The target is the N-terminal domain of glutathione S-transferase 1 from Onchocerca volvulus.

Target sequence: EKYTLTYFNGRGRAEVIRLLFALANVSYEDNRITRDEWKYLKPRTPFGHVPMLNVSGNVLGESHAIELLLGGRFGLLG

Starting nanobody, numbered sequentially along the chain: QVQLVESGGGLVQAGGSLRLSCAASGRTASRRDMAWFRRAPGKEREFVAAIEGANGDTYYTDSVKGRFTISRDHAKNTVSLQMNSLRPEDTAVYYCAASSGRWSVTRSGYSWGQGTRVTVSA

Co-folded model of the target and the binder:
Amino acid sequence: EKYTLTYFNGRGRAEVIRLLFALANVSYEDNRITRDEWKYLKPRTPFGHVPMLNVSGNVLGESHAIELLLGGRFGLLG
Amino acid sequence: QVQLVESGGGLVQAGGSLRLSCAASGRTASRRDMAWFRRAPGKEREFVAAIEGANGDTYYTDSVKGRFTISRDHAKNTVSLQMNSLRPEDTAVYYCAASSGRWSVTRSGYSWGQGTRVTVSA
């Protein structure tokens, strides 16, 4: 599957998500955007906020939901 | 499948002007949002400007506002970036990009040109 994470260049709400990819050694596109770029992008997103994770064309927009999905897929839950 | 070809880069003195062009071809090319990004030596790519395919609204990064103008010529299916009052910090490879649709907010969702080099000498 193809994963693309969109978030600002910083840890913030994407920190756990990036760590899950690293721990599982799963490849992904780390799409780091700027605040100015976000002004253009925001109204064109399904949820109007970041982080977002694209999983083979399906977009998730809530950080905790993304964390649970990846944790489950990578066998890293509890 | 949109093909993008940039042109118009070169060497220019500080305070000068350049006009970049991006010729777009392929299915639905005329309807896509178009953008310019740049990558300075040793740095990550940076958003510069965008123009909406639907309504022509424009967006700019703060460092180029008032100096750069993005525009679209529907007859030629081209997007241009007029760059005035150039500064040495504008030196970069400039890339044309086209979004692939409403959900195209990722690097993989853009079509990219090969880039055109702009060098601004002091």

All structures and binding outcomes here are computed predictions, with no affinity measurements behind them.

The first candidate puts leucine in place of Val105 and isoleucine in place of Thr106, both in the binder's CDR3 loop. Val105 rests against target Leu41, Thr45 and Met52 and hydrogen bonds through its backbone to target Asn31, while Thr106 touches target Thr4. The result is expected to be a weaker binder, so the starting design remains the baseline. The model cannot place this variant reliably, leaving no contacts to explain the loss or to separate the two changes.

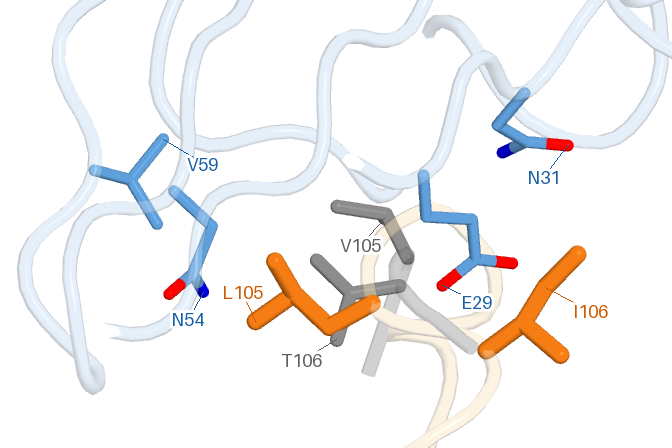
Leucine at 105 and isoleucine at 106 (orange), with the old side chains (gray) overlaid on the new pose, near target Glu29, Asn31, Asn54 and Val59 (blue). Throughout, dashed lines are the polar contacts of just the one model drawn; only those that persist from model to model count as bonds in the text.

Isoleucine in place of Thr106, the neighbor of target Thr4, now comes with tyrosine in place of Trp103, a CDR3 residue with no consistent target contact. By the model, binding is about as likely as before, and neither change is kept. Tyr103 lies against target Arg44, Thr45 and Pro46, Ile106 reaches target Asn54 as well as Thr4, and binder Tyr59 gains a hydrogen bond to target Arg44. Evidently a design can touch more of the target without any predicted benefit.

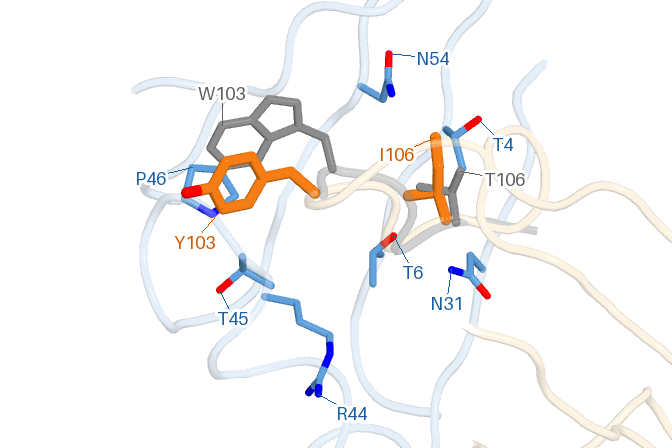
Tyrosine at 103 and isoleucine at 106, with target Thr4, Arg44, Thr45, Pro46 and Asn54.

Another candidate has only alanine in place of Ser104, which sits in CDR3 without a regular partner on the target. Predicted stability of the complex is essentially unchanged, and the baseline stays. The alanine just grazes target Leu41, and the backbone of binder Val105 picks up a hydrogen bond to target Thr6. The serine hydroxyl probably contributes little.

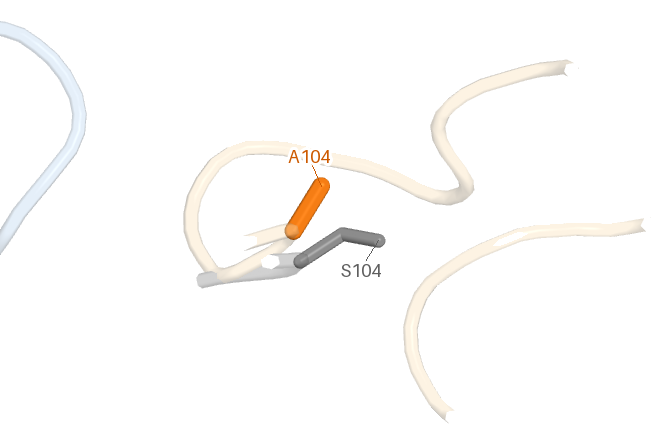
Alanine in place of Ser104, with no target residue near enough to draw.

Next come tryptophan in place of Tyr59 and serine in place of Val105. Tyr59, in CDR2, leans on target Lys39 and Tyr40, while Val105 covers target Leu41, Thr45 and Met52. This candidate is expected to bind about as well as the baseline and is set aside. Trp59 keeps both of the tyrosine's partners, suggesting that another aromatic ring can serve there. Ser105 packs only against target Met52, but its backbone bonds to target Thr6 and Asn31, and binder Trp103 now meets target Arg44 and Met52. These gains may offset the lost valine contacts.

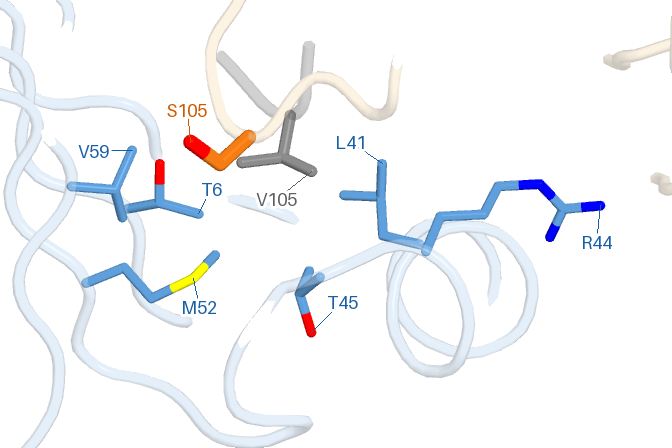
Serine in place of Val105, with target Thr6, Leu41, Arg44, Thr45, Met52 and Val59.

Aspartate in place of Ser100, a CDR3 residue with no lasting contact, is paired with isoleucine in place of Thr106, beside target Thr4. The pair is predicted neither to stabilize nor to destabilize the complex, and is not adopted. The binding geometry is too uncertain to interpret. Still, Ile106 has now appeared in two neutral candidates, which hints that the earlier loss involves Leu105.

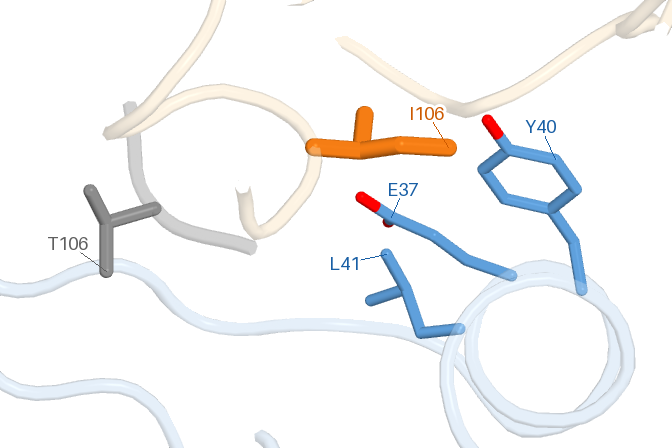
Isoleucine in place of Thr106, with the old binder overlaid on the new pose and target Glu37, Tyr40 and Leu41 drawn.

Alanine in place of the unengaged Ser104 returns alongside glycine in place of Val105, removing the side chain that meets target Leu41, Thr45 and Met52. The model finds this candidate more likely to bind, and it becomes the baseline. The Gly105 backbone hydrogen bonds to target Thr6 and Asn31, Ala104 brushes target Leu41, and binder Trp103 settles against target Thr6 and Met52. Since the alanine alone is neutral, glycine seems to matter, by itself or in combination. It may let the loop fit more comfortably, although Ser105 makes the same backbone bonds without a gain, so those cannot be the whole explanation.

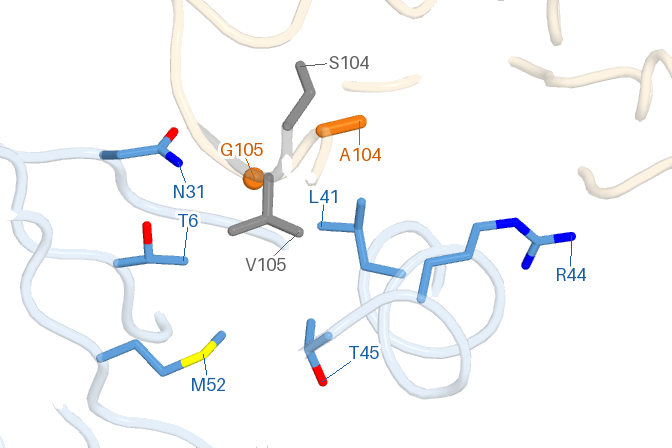
Alanine at 104 and glycine at 105, with target Thr6, Asn31, Leu41, Arg44, Thr45 and Met52.

On that baseline, valine goes in place of both Trp103, which contacts target Thr6, Thr45 and Met52, and Ala104, which skims target Leu41. Expected binding stays about level, so the valines are dropped. Val103 hardly reaches target Asn54, but Val104 packs against target Arg44. Binder Tyr59 and Arg107 also gain hydrogen bonds to target Arg44 and Asn31, respectively. Those additions may compensate for losing the large ring.

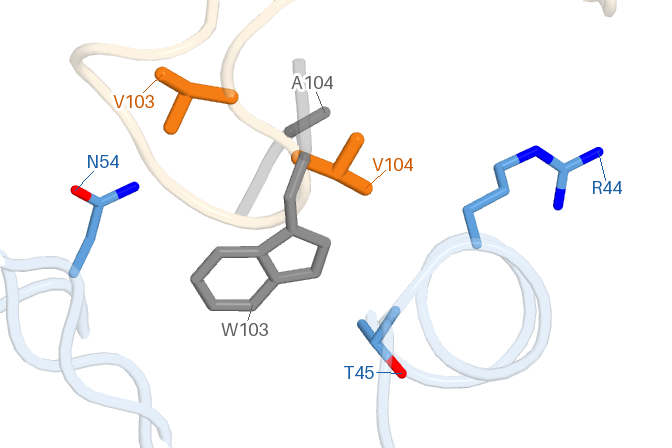
Valines at 103 and 104, with the old binder overlaid on the new pose, near target Arg44, Thr45 and Asn54.

Tyrosine in place of Trp103 is then tried alone, again replacing the ring that lies on target Thr6, Thr45 and Met52. The change is predicted to stabilize the complex slightly and is carried forward. Tyr103 fits against target Leu41, Arg44, Thr45 and Met52, hydrogen bonds to Asn31, and pairs its backbone with that of Arg44. Binder Arg107 loses a backbone bond to target Glu29. A ring with a polar tip plausibly suits this partly hydrophobic, partly polar patch. The benefit may depend on the surrounding loop, since the earlier candidate with Tyr103 is neutral.

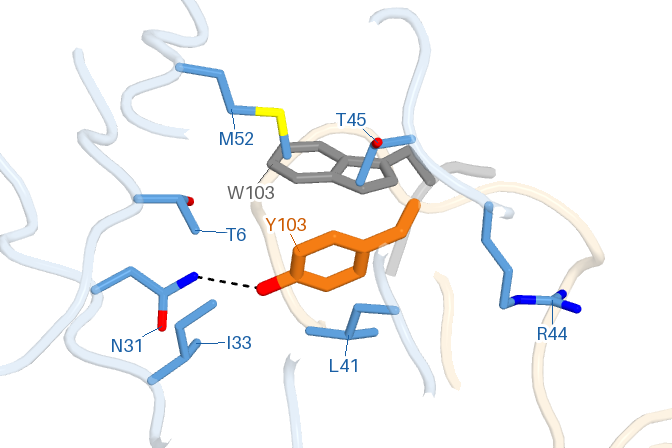
Tyrosine in place of Trp103, with target Thr6, Asn31, Leu41, Arg44, Thr45 and Met52.

The following candidate has proline in place of Gly101, a CDR3 residue in only glancing contact with target Arg44. It is less likely to bind, by the model, and the baseline holds. Pro101 finds no consistent partner and the binder shifts. Its Tyr103 lets go of target Asn31 and Leu41, while its Tyr59 trades target Lys39 for Arg44. Proline restricts the backbone far more than glycine, which in this version of the loop may favor a less suitable shape.

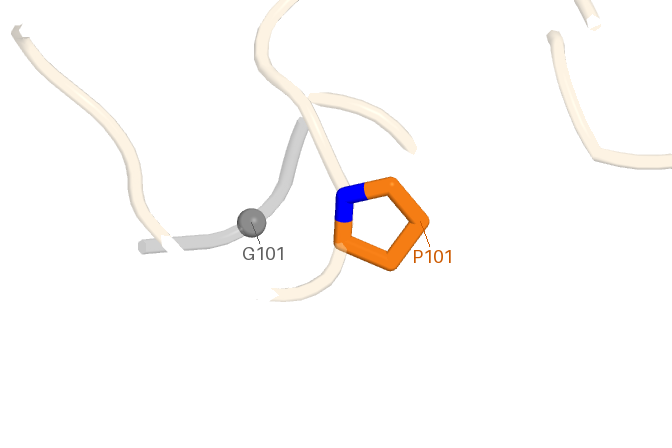
Proline in place of Gly101, with the old binder overlaid on the new pose and no target residue close enough to show.

Farther along CDR3, proline goes in place of Arg107 and arginine in place of Gly109. Neither original residue holds a steady contact in the baseline. A much weaker binder is expected, and the pair is discarded. No dependable arrangement of the complex emerges, so contacts cannot explain the drop or assign it to either change.

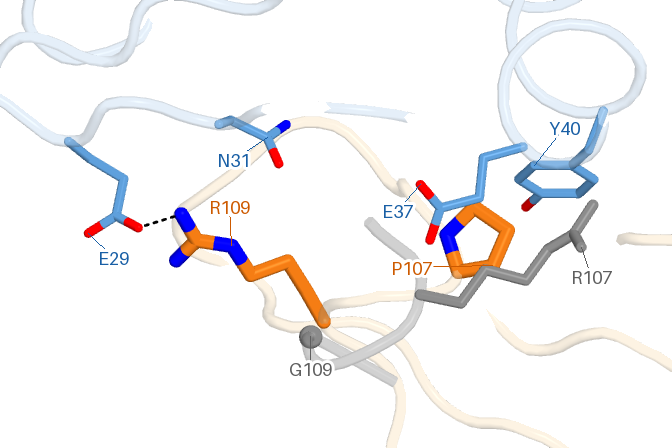
Proline at 107 and arginine at 109, with the old binder overlaid on the new pose, near target Glu29, Asn31, Glu37 and Tyr40.

Phenylalanine in place of Gly105 adds a large ring where the baseline has just a backbone hydrogen bond to target Thr6. The modelled likelihood of binding hardly moves, and glycine stays. In a shifted pose, Phe105 contacts target Leu41, Thr45, Pro46, Met52 and Val59. Binder Tyr103 leaves target Asn31 and Leu41 and, along with binder Arg102, bonds to the backbone of target Gly57. Bulk is therefore tolerated at 105, but positions 103 and 105 appear to compete for the same surface.

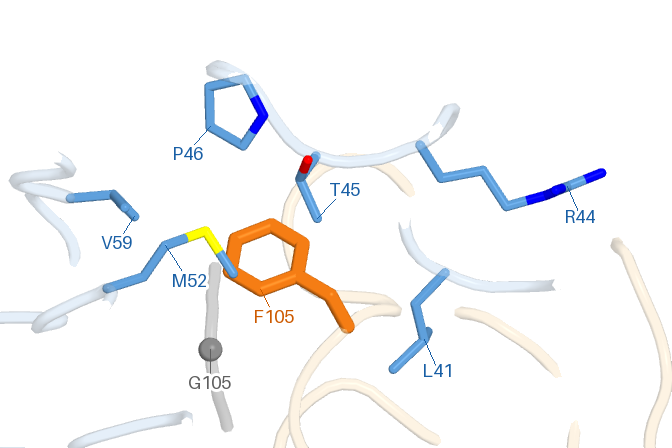
Phenylalanine in place of Gly105, with the old binder overlaid on the new pose, near target Leu41, Thr45, Pro46, Met52 and Val59.

Proline in place of Arg107, which has no stable partner, is now the sole change. The complex is predicted to be about as stable as before, leaving the baseline as it is. Pro107 nestles against target Glu29 and Asn31, while binder Tyr103 exchanges target Asn31 and Leu41 for Thr6, Asn54 and Val59. This looks like an even trade, and it shows that Pro107 alone does not account for the large loss seen with Arg109.

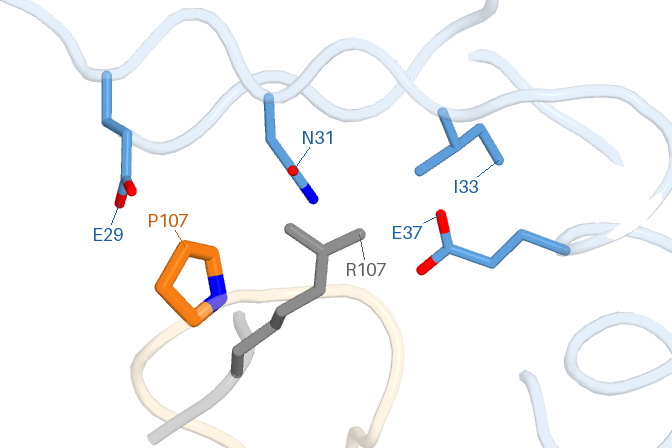
Proline in place of Arg107, with target Glu29, Asn31, Ile33 and Glu37.

Leucine in place of Tyr59 removes the ring lying on target Lys39 and Tyr40, while tyrosine in place of Ser100 adds one at a position with no regular contact. Together they are predicted to destabilize the complex greatly, and neither is kept. The model gives no trustworthy pose. Losing the aromatic surface at 59 is a plausible cause, given that tryptophan preserves the contacts there, but crowding from Tyr100 could also be responsible.

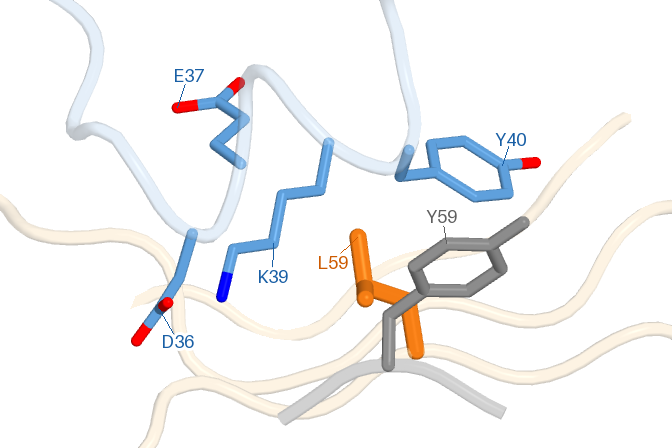
Leucine in place of Tyr59, with target Asp36, Glu37, Lys39 and Tyr40.

Two earlier changes are then combined: proline in place of Gly101, which grazes target Arg44, and proline in place of the unpartnered Arg107. This candidate is expected to be a stronger binder and takes over as the baseline. The pose shifts, with Pro107 against target Glu29 and Asn31 and Pro101 only just reaching Arg44. Binder Ala104 gains contact with target Arg44, and binder Ser108 a hydrogen bond to target Glu29, although Tyr103 loses its bonds to target Asn31 and Arg44 and its contact with Leu41. Separately, one proline is unfavorable and the other neutral, so the gain belongs to the pair. Perhaps stiffening both sides of the loop sets a shape that neither achieves alone.

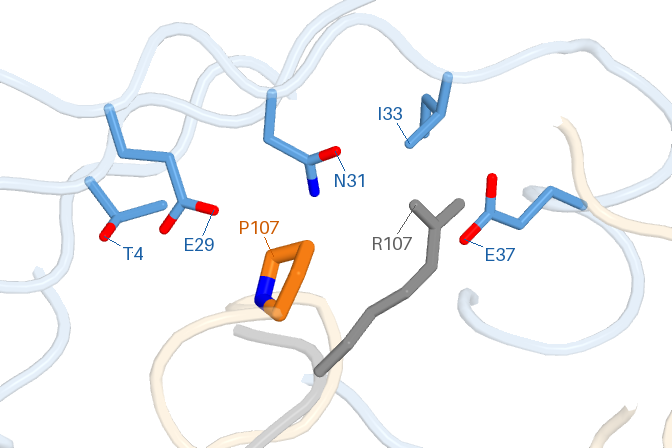
Proline in place of Arg107, with target Thr4, Glu29, Asn31, Ile33 and Glu37.

Aspartate in place of Glu52 comes together with arginine in place of Gly109. Glu52, in CDR2, lies against target Arg44 and forms a salt bridge with it, whereas Gly109 has no persistent contact. Binding becomes more likely, by the model, and both changes are kept. The shorter Asp52 retains the salt bridge without the packing, binder Tyr59 gains a hydrogen bond to target Arg44, and Arg109 lightly touches target Ser56 and Gly57. A better arrangement around target Arg44 could explain the gain, but neither change is tested alone. Notably, Pro107 and Arg109, so unfavorable earlier, are accommodated alongside Pro101 and Asp52.

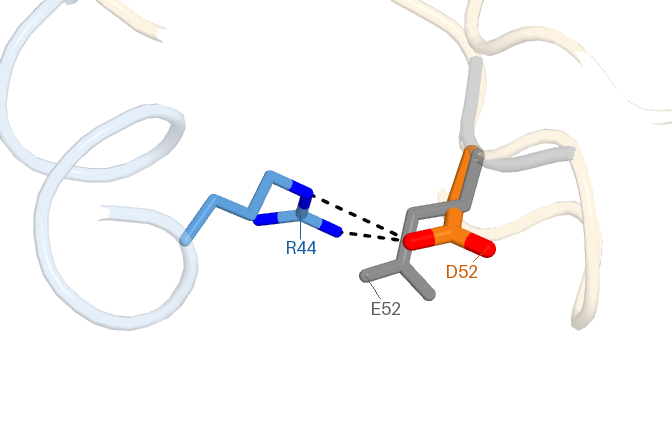
Aspartate in place of Glu52, with target Arg44.

That candidate is the best overall and is expected to be a much stronger binder than the starting design, though its interface is predicted with only moderate confidence. It carries Asp52, Pro101, Tyr103, Ala104, Gly105, Pro107 and Arg109.

Final sequence: QVQLVESGGGLVQAGGSLRLSCAASGRTASRRDMAWFRRAPGKEREFVAAIDGANGDTYYTDSVKGRFTISRDHAKNTVSLQMNSLRPEDTAVYYCAASSPRYAGTPSRYSWGQGTRVTVSA

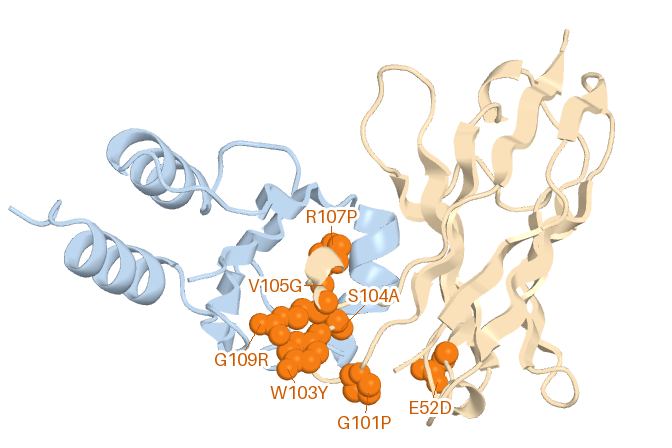
The whole final complex, with the target pale blue, the binder pale orange and the side chains that differ from the start as orange spheres.

For this target, the predictions favor a binder that surrounds the helical residues Tyr40 and Arg44. Acidic side chains at binder positions 33 and 52 form salt bridges with target Arg44, and an aromatic residue at 59 lies across target Lys39 and Tyr40, with tyrosine also able to hydrogen bond to Arg44. The binder's small Ala50 packs against target Tyr40, while its Asp33 and Ser99 hydrogen bond to that residue. In the framework, the rings of Phe37 and Phe47 meet target Glu37, and Thr61 and the Asp62 backbone bond to target Asp36. Of these positions only 52 and 59 are varied, so the others are supported by modelled contacts alone.

On the target's strands, the predictions favor a well-shaped CDR3 over added bulk. Gly105 offers its backbone to target Thr6 and Asn31, Thr106 sits against target Thr4 and Asn54, Pro107 covers target Glu29 and Asn31, and the small, polar Ser108 bonds to target Glu29. Tyrosine at 103 helps slightly when introduced alone, but is not among the steady contacts of the final interface. The combinations to avoid, by the model, are Leu59 with Tyr100, Leu105 with Ile106, Pro101 without Pro107, and Pro107 with Arg109 in a binder lacking Pro101 and Asp52. Loop changes are best judged together, because their predicted effects do not simply add up.